# Minibinder substitutions against an Armatimonadota chorismate mutase domain-containing protein

Target sequence: MTRLGHLLTLFAALGLLAATLSAQPDPNAAKSTEIELKARKLDLLNHLLPLLLKKDQINAILSGIEQCRAKEKEIETREANEMRAFETRIDQAIEAGIDKGAIPPVELLKELNTLFRGFAMRRVAVRAENAEKLVEVLKSKLDSGQQAAASNSVDVKTWDSRLDPEKMELDEKLTVFVQAILLDRATYDVLIKMAAKAG

Starting binder: MKKPRLRRFLVSAADNDEDVDKALESFKNPRDRLPFLLLIKAIKANGITSDTVDEFGDDFVEFFVEHFGFEFKDD

A model of the two together, with the target as the first chain:
Amino acid sequence: MTRLGHLLTLFAALGLLAATLSAQPDPNAAKSTEIELKARKLDLLNHLLPLLLKKDQINAILSGIEQCRAKEKEIETREANEMRAFETRIDQAIEAGIDKGAIPPVELLKELNTLFRGFAMRRVAVRAENAEKLVEVLKSKLDSGQQAAASNSVDVKTWDSRLDPEKMELDEKLTVFVQAILLDRATYDVLIKMAAKAG
Amino acid sequence: MKKPRLRRFLVSAADNDEDVDKALESFKNPRDRLPFLLLIKAIKANGITSDTVDEFGDDFVEFFVEHFGFEFKDD
Repeated sequence: MTRLGHLLTLFAALGLLAATLSAQPDPNAAKSTEIELKARKLDLLNHLLPLLLKKDQINAILSGIEQCRAKEKEIETREANEMRAFETRIDQAIEAGIDKGAIPPVELLKELNTLFRGFAMRRVAVRAENAEKLVEVLKSKLDSGQQAAASNSVDVKTWDSRLDPEKMELDEKLTVFVQAILLDRATYDVLIKMAAKAG
Repeated sequence: MKKPRLRRFLVSAADNDEDVDKALESFKNPRDRLPFLLLIKAIKANGITSDTVDEFGDDFVEFFVEHFGFEFKDD
């Protein structure tokens, strides 16, 4: 890994963290972000409404998403604690760089790169576990017609050109639906509102 | 050995689409294809490069072998 490759990896990981914490005082940027979220929710409704989910089915899916979110929260807390262990060293390196022109220590940069790359790898594993849990919920709570509708909701070729829907089993198509739709961060709010109307 | 072959495919496939195709043809069970593709997509979405997979791969691969299996032809 070159120094440029390490820096790009670090910036990518920091960008993910910054995106979850962004607050934008610019009214136009804030409005654009709000509209993009609304458009995403509209797209999610396009995939969810045709399933004709009953209230108890929506509540089961919500419970599964809540368990997924709890796992994500555990990881976020662990990552925050690990980052705190570096804060003083980061502050000192920044101060030395600004005040004395000291190039940041290579070992500190390597440790931070390792830390954030580890976070990225862990998030991959957590997403895989969460996807499996939600597929199990769909298979246990939806009837066969609803499962077929969910499995055909996402064009798998558009999602990945290597996939052929004619060669995929129901479980595989449901996994794509979970990854593309249920694990979207906006889906929880949509489902909460759908459950309130389902009666 | 499941772990060394999966690790090698993940390292190479993170940066090379031809190696994704080679890995997909190497699985004994066709049902391993989608979990592998999901793994590659997640790796790319998180900015994980082949060097990162190479350096961190043992624990990462162990997790996925334990949960998904990944059997190869000629095992």

All structures, and all gains, losses and ties described here, were computed rather than measured.

## Binder helix 3 and the target's Trp159–Val176 stretch

Predicted engagement of the target by the Pro30Thr+Arg31Lys mutant waned sharply relative to the template (the best design so far, here the starting binder). Both original helix 3 residues had grazed the target's Glu172, and Arg31 also its Glu169. The mutant could not be placed reliably, and such light contacts did not explain why.

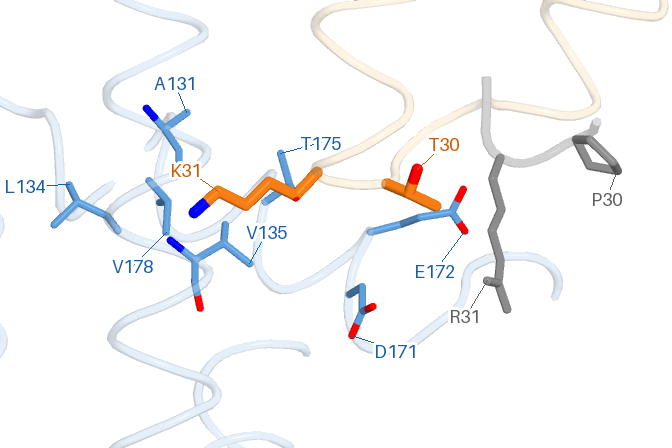
Pro30Thr+Arg31Lys laid onto the earlier pose near target Asp171, Glu172 and Thr175, with old side chains gray, new ones orange and target residues blue. Each close-up shows one of several predicted models, with close polar atoms joined by dashes; the text follows the consensus of the predictions, so the two can differ.

In the Val20Arg+Leu34Gly+Lys41Tyr mutant, the modelled bond with the target was far weaker than in the template. Val20, on helix 2, had rested against target Arg162, and Leu34 against target Leu163, Glu172, Thr175 and Val176. Lys41 had formed a salt bridge to target Asp160 and a hydrogen bond to the Trp159 backbone. No dependable pose emerged, plausibly because like charges met, packing was removed and an ion pair was lost all at once.

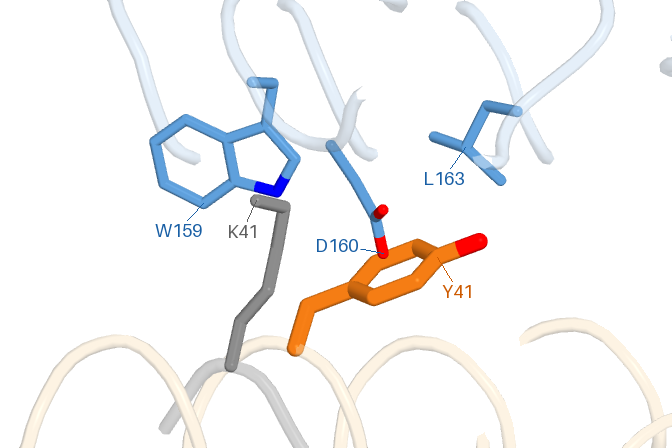
Lys41Tyr beside target Trp159, Asp160 and Leu163.

## Binder helix 4 and the charged edges

Where Thr52Val+Phe56Asp was made, the binder's predicted affinity slipped. On helix 4, Phe56 had covered target Thr114, Arg117, Gly118 and Met121, whereas aspartate only paired with Arg117. Valine could not keep Thr52's hydrogen bond to that arginine. The pose shifted, and binder Ile48 left target Ala120 and Met121. The new salt bridge apparently could not repay these losses.

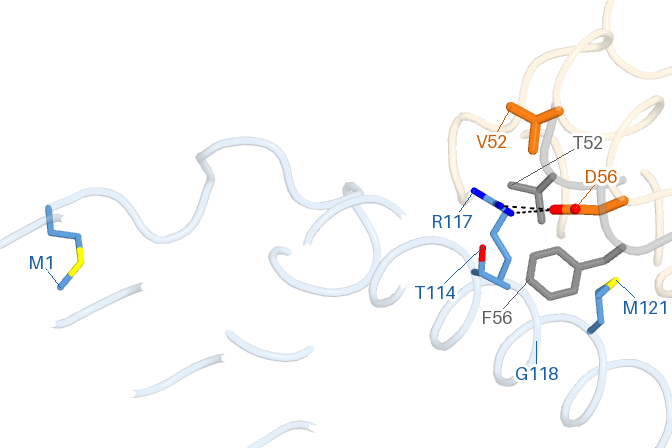
Thr52Val+Phe56Asp beside target Thr114, Arg117, Gly118 and Met121.

The Leu38Val+His67Lys mutant's computed engagement with the target intensified. Lys67 formed a salt bridge with target Glu132, which histidine had only brushed. The smaller Val38 kept contact with target Gln179 but gave up Trp159, which binder Leu34 now reached. Either the charge pairing or the repacking could have helped, and both substitutions entered the template.

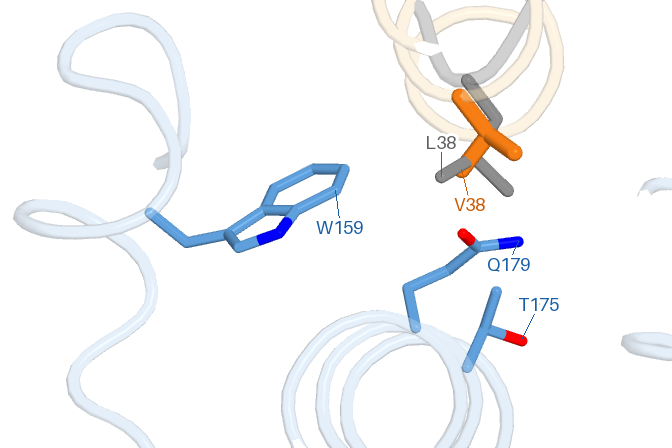
Leu38Val beside target Trp159, Thr175 and Gln179.

The complex between the target and the Asp17Tyr+Asn46Leu+Glu55Gln mutant was predicted to bind far less tightly than the template. Tyr17 gained contact with target Arg162, and Leu46 added target Arg123 to asparagine's contact with Val124. However, Gln55 reduced a salt bridge with target Arg117 to a hydrogen bond, and binder Arg31 lost its pairing with target Asp171. The lost ion pairs may have outweighed the added packing.

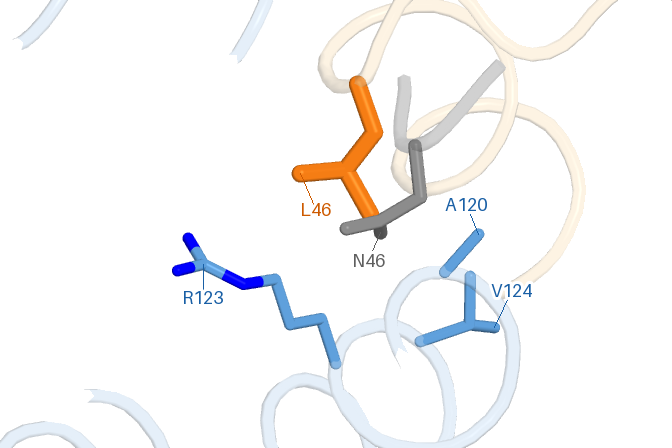
Asn46Leu beside target Ala120, Arg123 and Val124.

Modelled engagement of the target by the Asp17Glu+Asp51Glu mutant persisted essentially unchanged, and the template was retained. The longer Glu17 formed a salt bridge with target Arg162, which aspartate had scarcely reached. Glu51 lost the backbone hydrogen bond between Asp51 and target Arg117, so gain and loss may have cancelled.

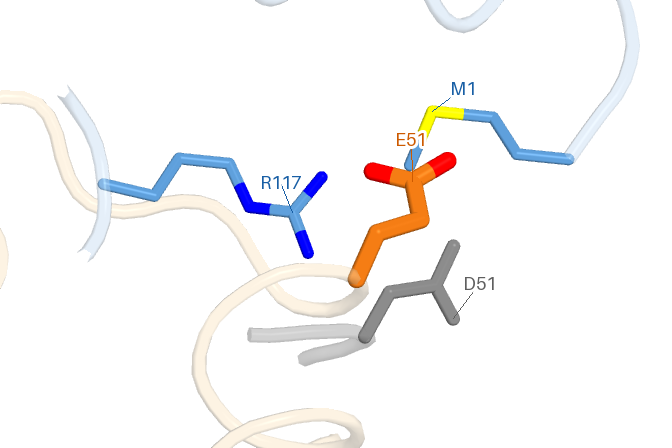
Asp51Glu beside target Met1 and Arg117.

In the Val20Tyr+Phe63Tyr mutant, the predicted bond with the target was much weaker than in the template. Val20 had sat against target Arg162, while Phe63 lay only loosely by target Ala125 and Glu129. A bulky ring at position 20 might have crowded the arginine, but without a trustworthy pose the cause remained open.

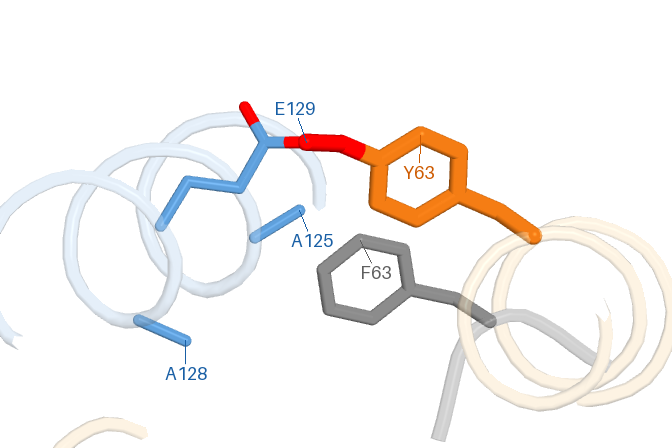
Phe63Tyr beside target Ala125, Ala128 and Glu129.

Where Asp17Glu+Phe60Ala+Phe63Arg was made, computed affinity climbed. Glu17 again paired with target Arg162, and Arg63 turned a marginal contact into a salt bridge with target Glu129, despite lying near the binder's own Lys71. Ala60 surrendered most of phenylalanine's packing on target Met121, Val124 and Ala125. Charge complementarity seemed to outweigh that loss, and all three substitutions were carried forward.

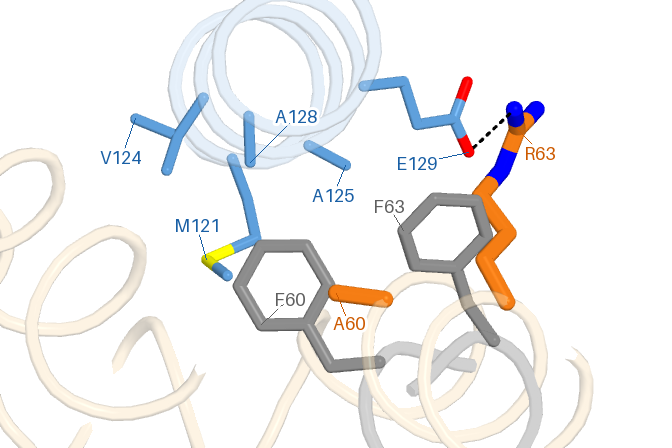
Phe60Ala+Phe63Arg beside target Met121, Val124, Ala125 and Glu129.

## The target-facing side of helix 3

The Arg31Lys+Ala45Glu+Thr52Val mutant's predicted engagement with the target faded markedly. Lysine lost Arg31's salt bridges to target Asp171 and Glu172, perhaps for lack of arginine's broad guanidinium group. Val52 again dropped the hydrogen bond to target Arg117, and in the shifted pose binder Glu55 also lost that partner. Position 45 made no lasting contact before or after.

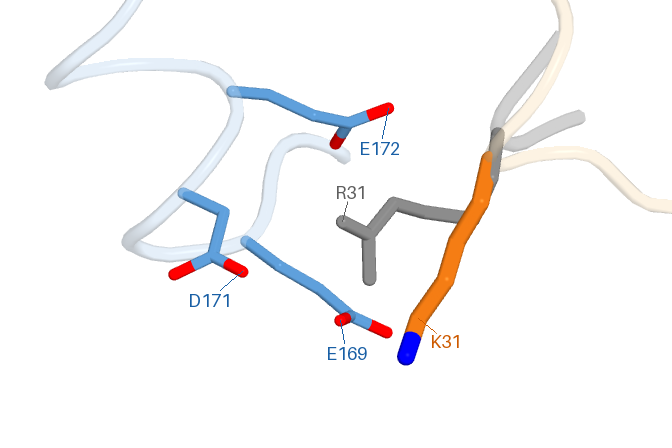
Arg31Lys beside target Glu169, Asp171 and Glu172.

The modelled complex with the Glu17Asn+Leu34Tyr+Leu39Met mutant bound far less tightly than the template. Neutral Asn17 gave up the salt bridge to target Arg162. Tyr34 hydrogen-bonded to target Glu172 but left Trp159 and Leu163, suggesting that the ring fitted leucine's site poorly. Met39 gained packing on target Val124, evidently too little to compensate.

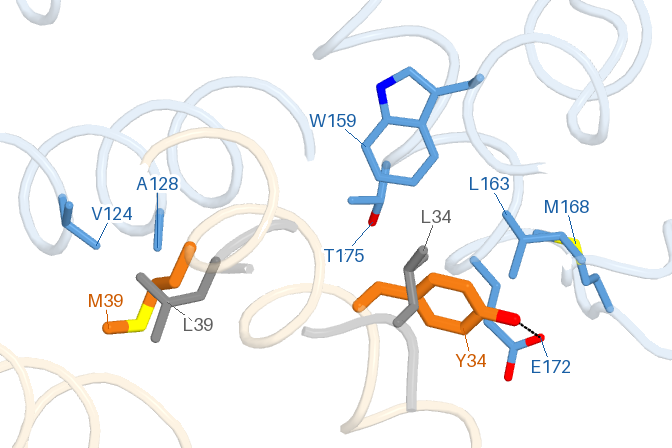
Leu34Tyr+Leu39Met beside target Val124, Trp159, Leu163, Met168 and Glu172.

Computed engagement of the target by the Leu37Ile+Phe68Met mutant waned steeply. Leu37 had lain against target Asp160 and Leu163, and Phe68 against target Glu132. Both replacements stayed hydrophobic, yet no credible pose was found. Side-chain shape may have mattered, since isoleucine branches close to the backbone and methionine lacks a flat ring.

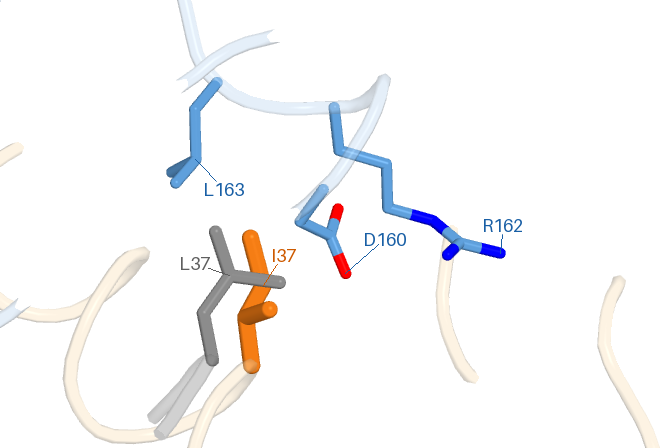
Leu37Ile beside target Asp160, Arg162 and Leu163.

In the Glu17Asp+Val38Glu+Glu55Ser mutant, the predicted bond with the target was weaker than in the template. Asp17 still paired with target Arg162, but Glu38 lost valine's packing on target Ala128 and Gln179, and Ser55 no longer held target Arg117. The binder shifted, possibly because a charge suited the snug site at position 38 poorly or because the Arg117 tether was gone.

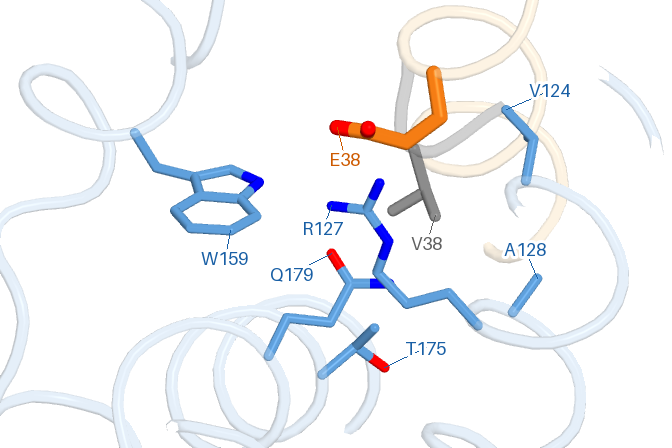
Val38Glu beside target Val124, Ala128, Trp159 and Gln179.

## Helix 4 opposite the target's Ala125–Glu129

Where Ala60Lys+Arg63Thr was made, modelled affinity dropped sharply. Short, neutral Thr63 lost the salt bridge to target Glu129, while Lys60 merely skimmed target Ala125, much as alanine had. The missing ion pair was the most evident explanation, though it was not tested alone.

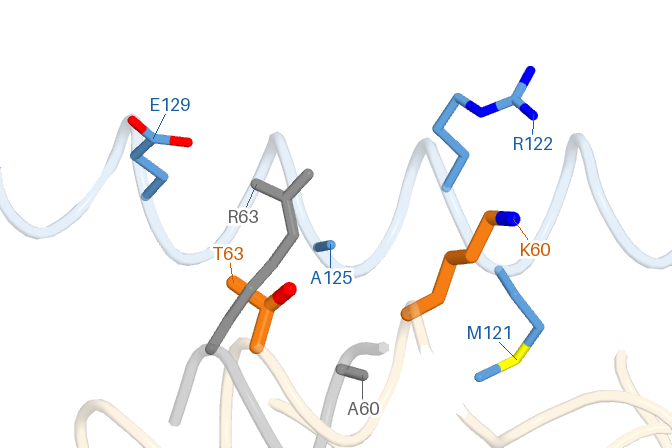
Ala60Lys+Arg63Thr beside target Met121, Arg122, Ala125 and Glu129.

The Ala45Glu+Phe64Leu mutant's predicted engagement with the target intensified, and it became the template. The contacts did not explain the gain. Neither Glu45 nor Leu64 touched the target steadily, Phe64's packing on target Ala128 disappeared, and binder Arg31 lost its salt bridge to target Glu172.

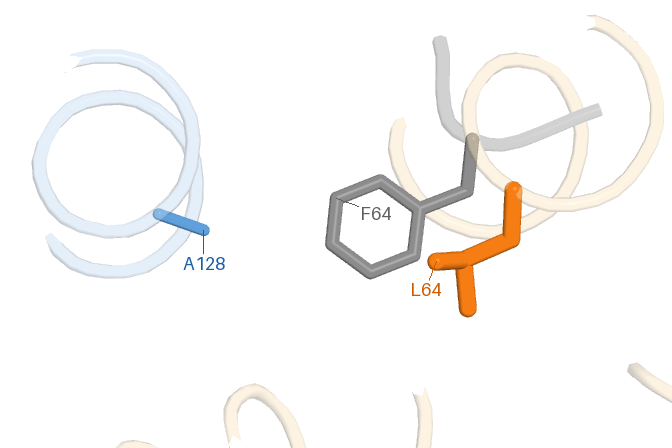
Phe64Leu beside target Ala128.

## Binder Leu34, Phe56 and the target's Arg117–Arg127 surface

The computed complex with the Leu34Val+Ala42Asn+Asp51Glu mutant bound much less tightly than the template. Val34 kept target Thr175 but no longer reached Trp159, Leu163 or Glu172, and the pose moved. Asn42 stayed on target Val124 as alanine had, while Glu51 lost a faint contact with target Arg117. As with glycine and tyrosine, the result suggested that position 34 needed leucine's size and shape.

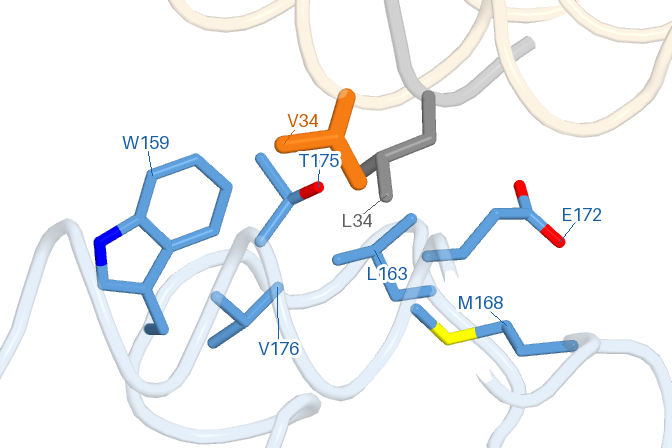
Leu34Val beside target Trp159, Leu163, Glu172 and Thr175.

Predicted engagement of the target by the Arg31Lys+Ala42Asn+Phe56Asn mutant waned greatly. Lys31 traded target Asp171 for a salt bridge with Glu169, and Asn42 added a hydrogen bond to target Arg127. Asn56, however, lost the ring's whole footprint, and binder Thr52 and Glu55 lost their polar bonds to target Arg117. Phe56 may therefore have helped to hold its neighbours in place.

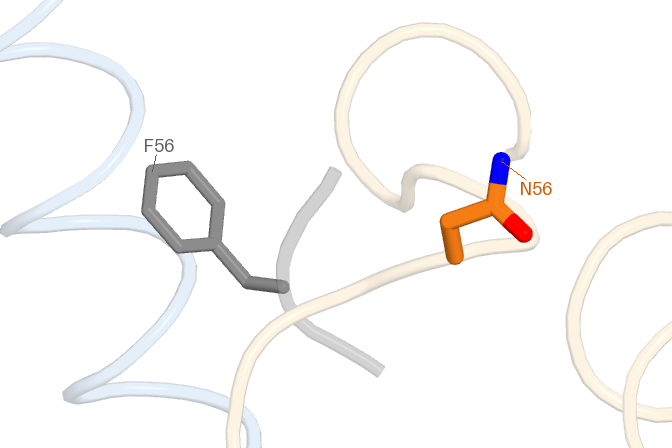
Phe56Asn with the old binder laid onto the new pose, where no target residue was close enough to draw.

In the Pro30Thr+Asn46Leu+Asp51Glu mutant, the modelled bond with the target was far weaker than in the template. Leu46 spread from target Val124 onto Arg123 and Arg127, but Thr30 and Glu51 lost slight contacts with target Glu172 and Arg117, respectively. As in the earlier Asn46Leu mutant, binder Arg31 parted from target Asp171, which may have cost more than the packing gained.

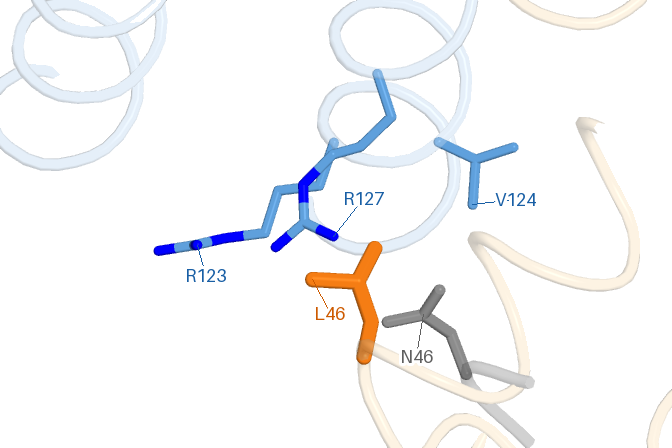
Asn46Leu beside target Arg123, Val124 and Arg127.

Where Asp51Glu+Phe56Asn was made, predicted affinity fell steeply. Asp51 had only grazed target Arg117, whereas Phe56 had spanned target Thr114, Arg117, Gly118 and Met121. The mutant had no reliable pose. Because Asp51Glu had once been tolerated alongside Asp17Glu, losing the aromatic ring was the likelier cause.

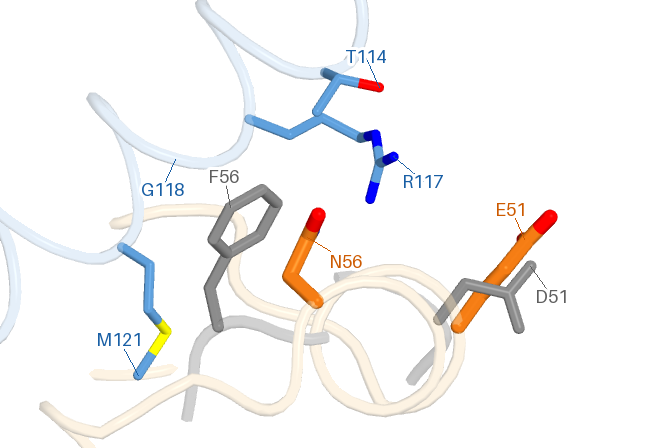
Asp51Glu+Phe56Asn laid onto the earlier pose beside target Thr114, Arg117, Gly118 and Met121.

## The interface as a whole

The best design carried Asp17Glu+Leu38Val+Ala45Glu+Phe60Ala+Phe63Arg+Phe64Leu+His67Lys. It was predicted to bind far better than the starting binder, with a confidently modelled interface.

Final binder: MKKPRLRRFLVSAADNEEDVDKALESFKNPRDRLPFLVLIKAIKENGITSDTVDEFGDDAVERLVEKFGFEFKDD

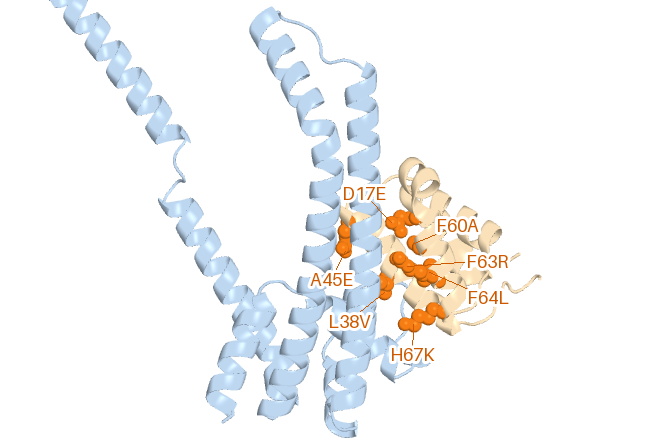
The final complex, with the target pale blue, the binder pale orange and side chains that differ from the start as orange spheres.

The predictions favored a binder with well-fitted hydrophobic anchors, although no substitution was tested alone. These were Leu34 against target Trp159 and Leu163, Leu37 against target Leu163, and Phe56 across target Thr114, Arg117, Gly118 and Met121. Compact side chains suited binder positions 20, 38 and 42, and the rings at 60, 63 and 64 appeared dispensable.

Around these anchors, the predictions favored complementary charges. Binder Glu17 and Asp21 met target Arg162, while Glu55 and the hydrogen-bonding Thr52 met target Arg117. Binder Arg31, Lys41, Arg63 and Lys67 paired with target Asp171, Asp160, Glu129 and Glu132, respectively.

The changes to avoid, judging by the mutants that contained them, were resizing Leu34, making position 38 or 56 polar, enlarging Val20, replacing Arg31 with lysine or Asn46 with leucine, and giving up these salt bridges for extra packing elsewhere.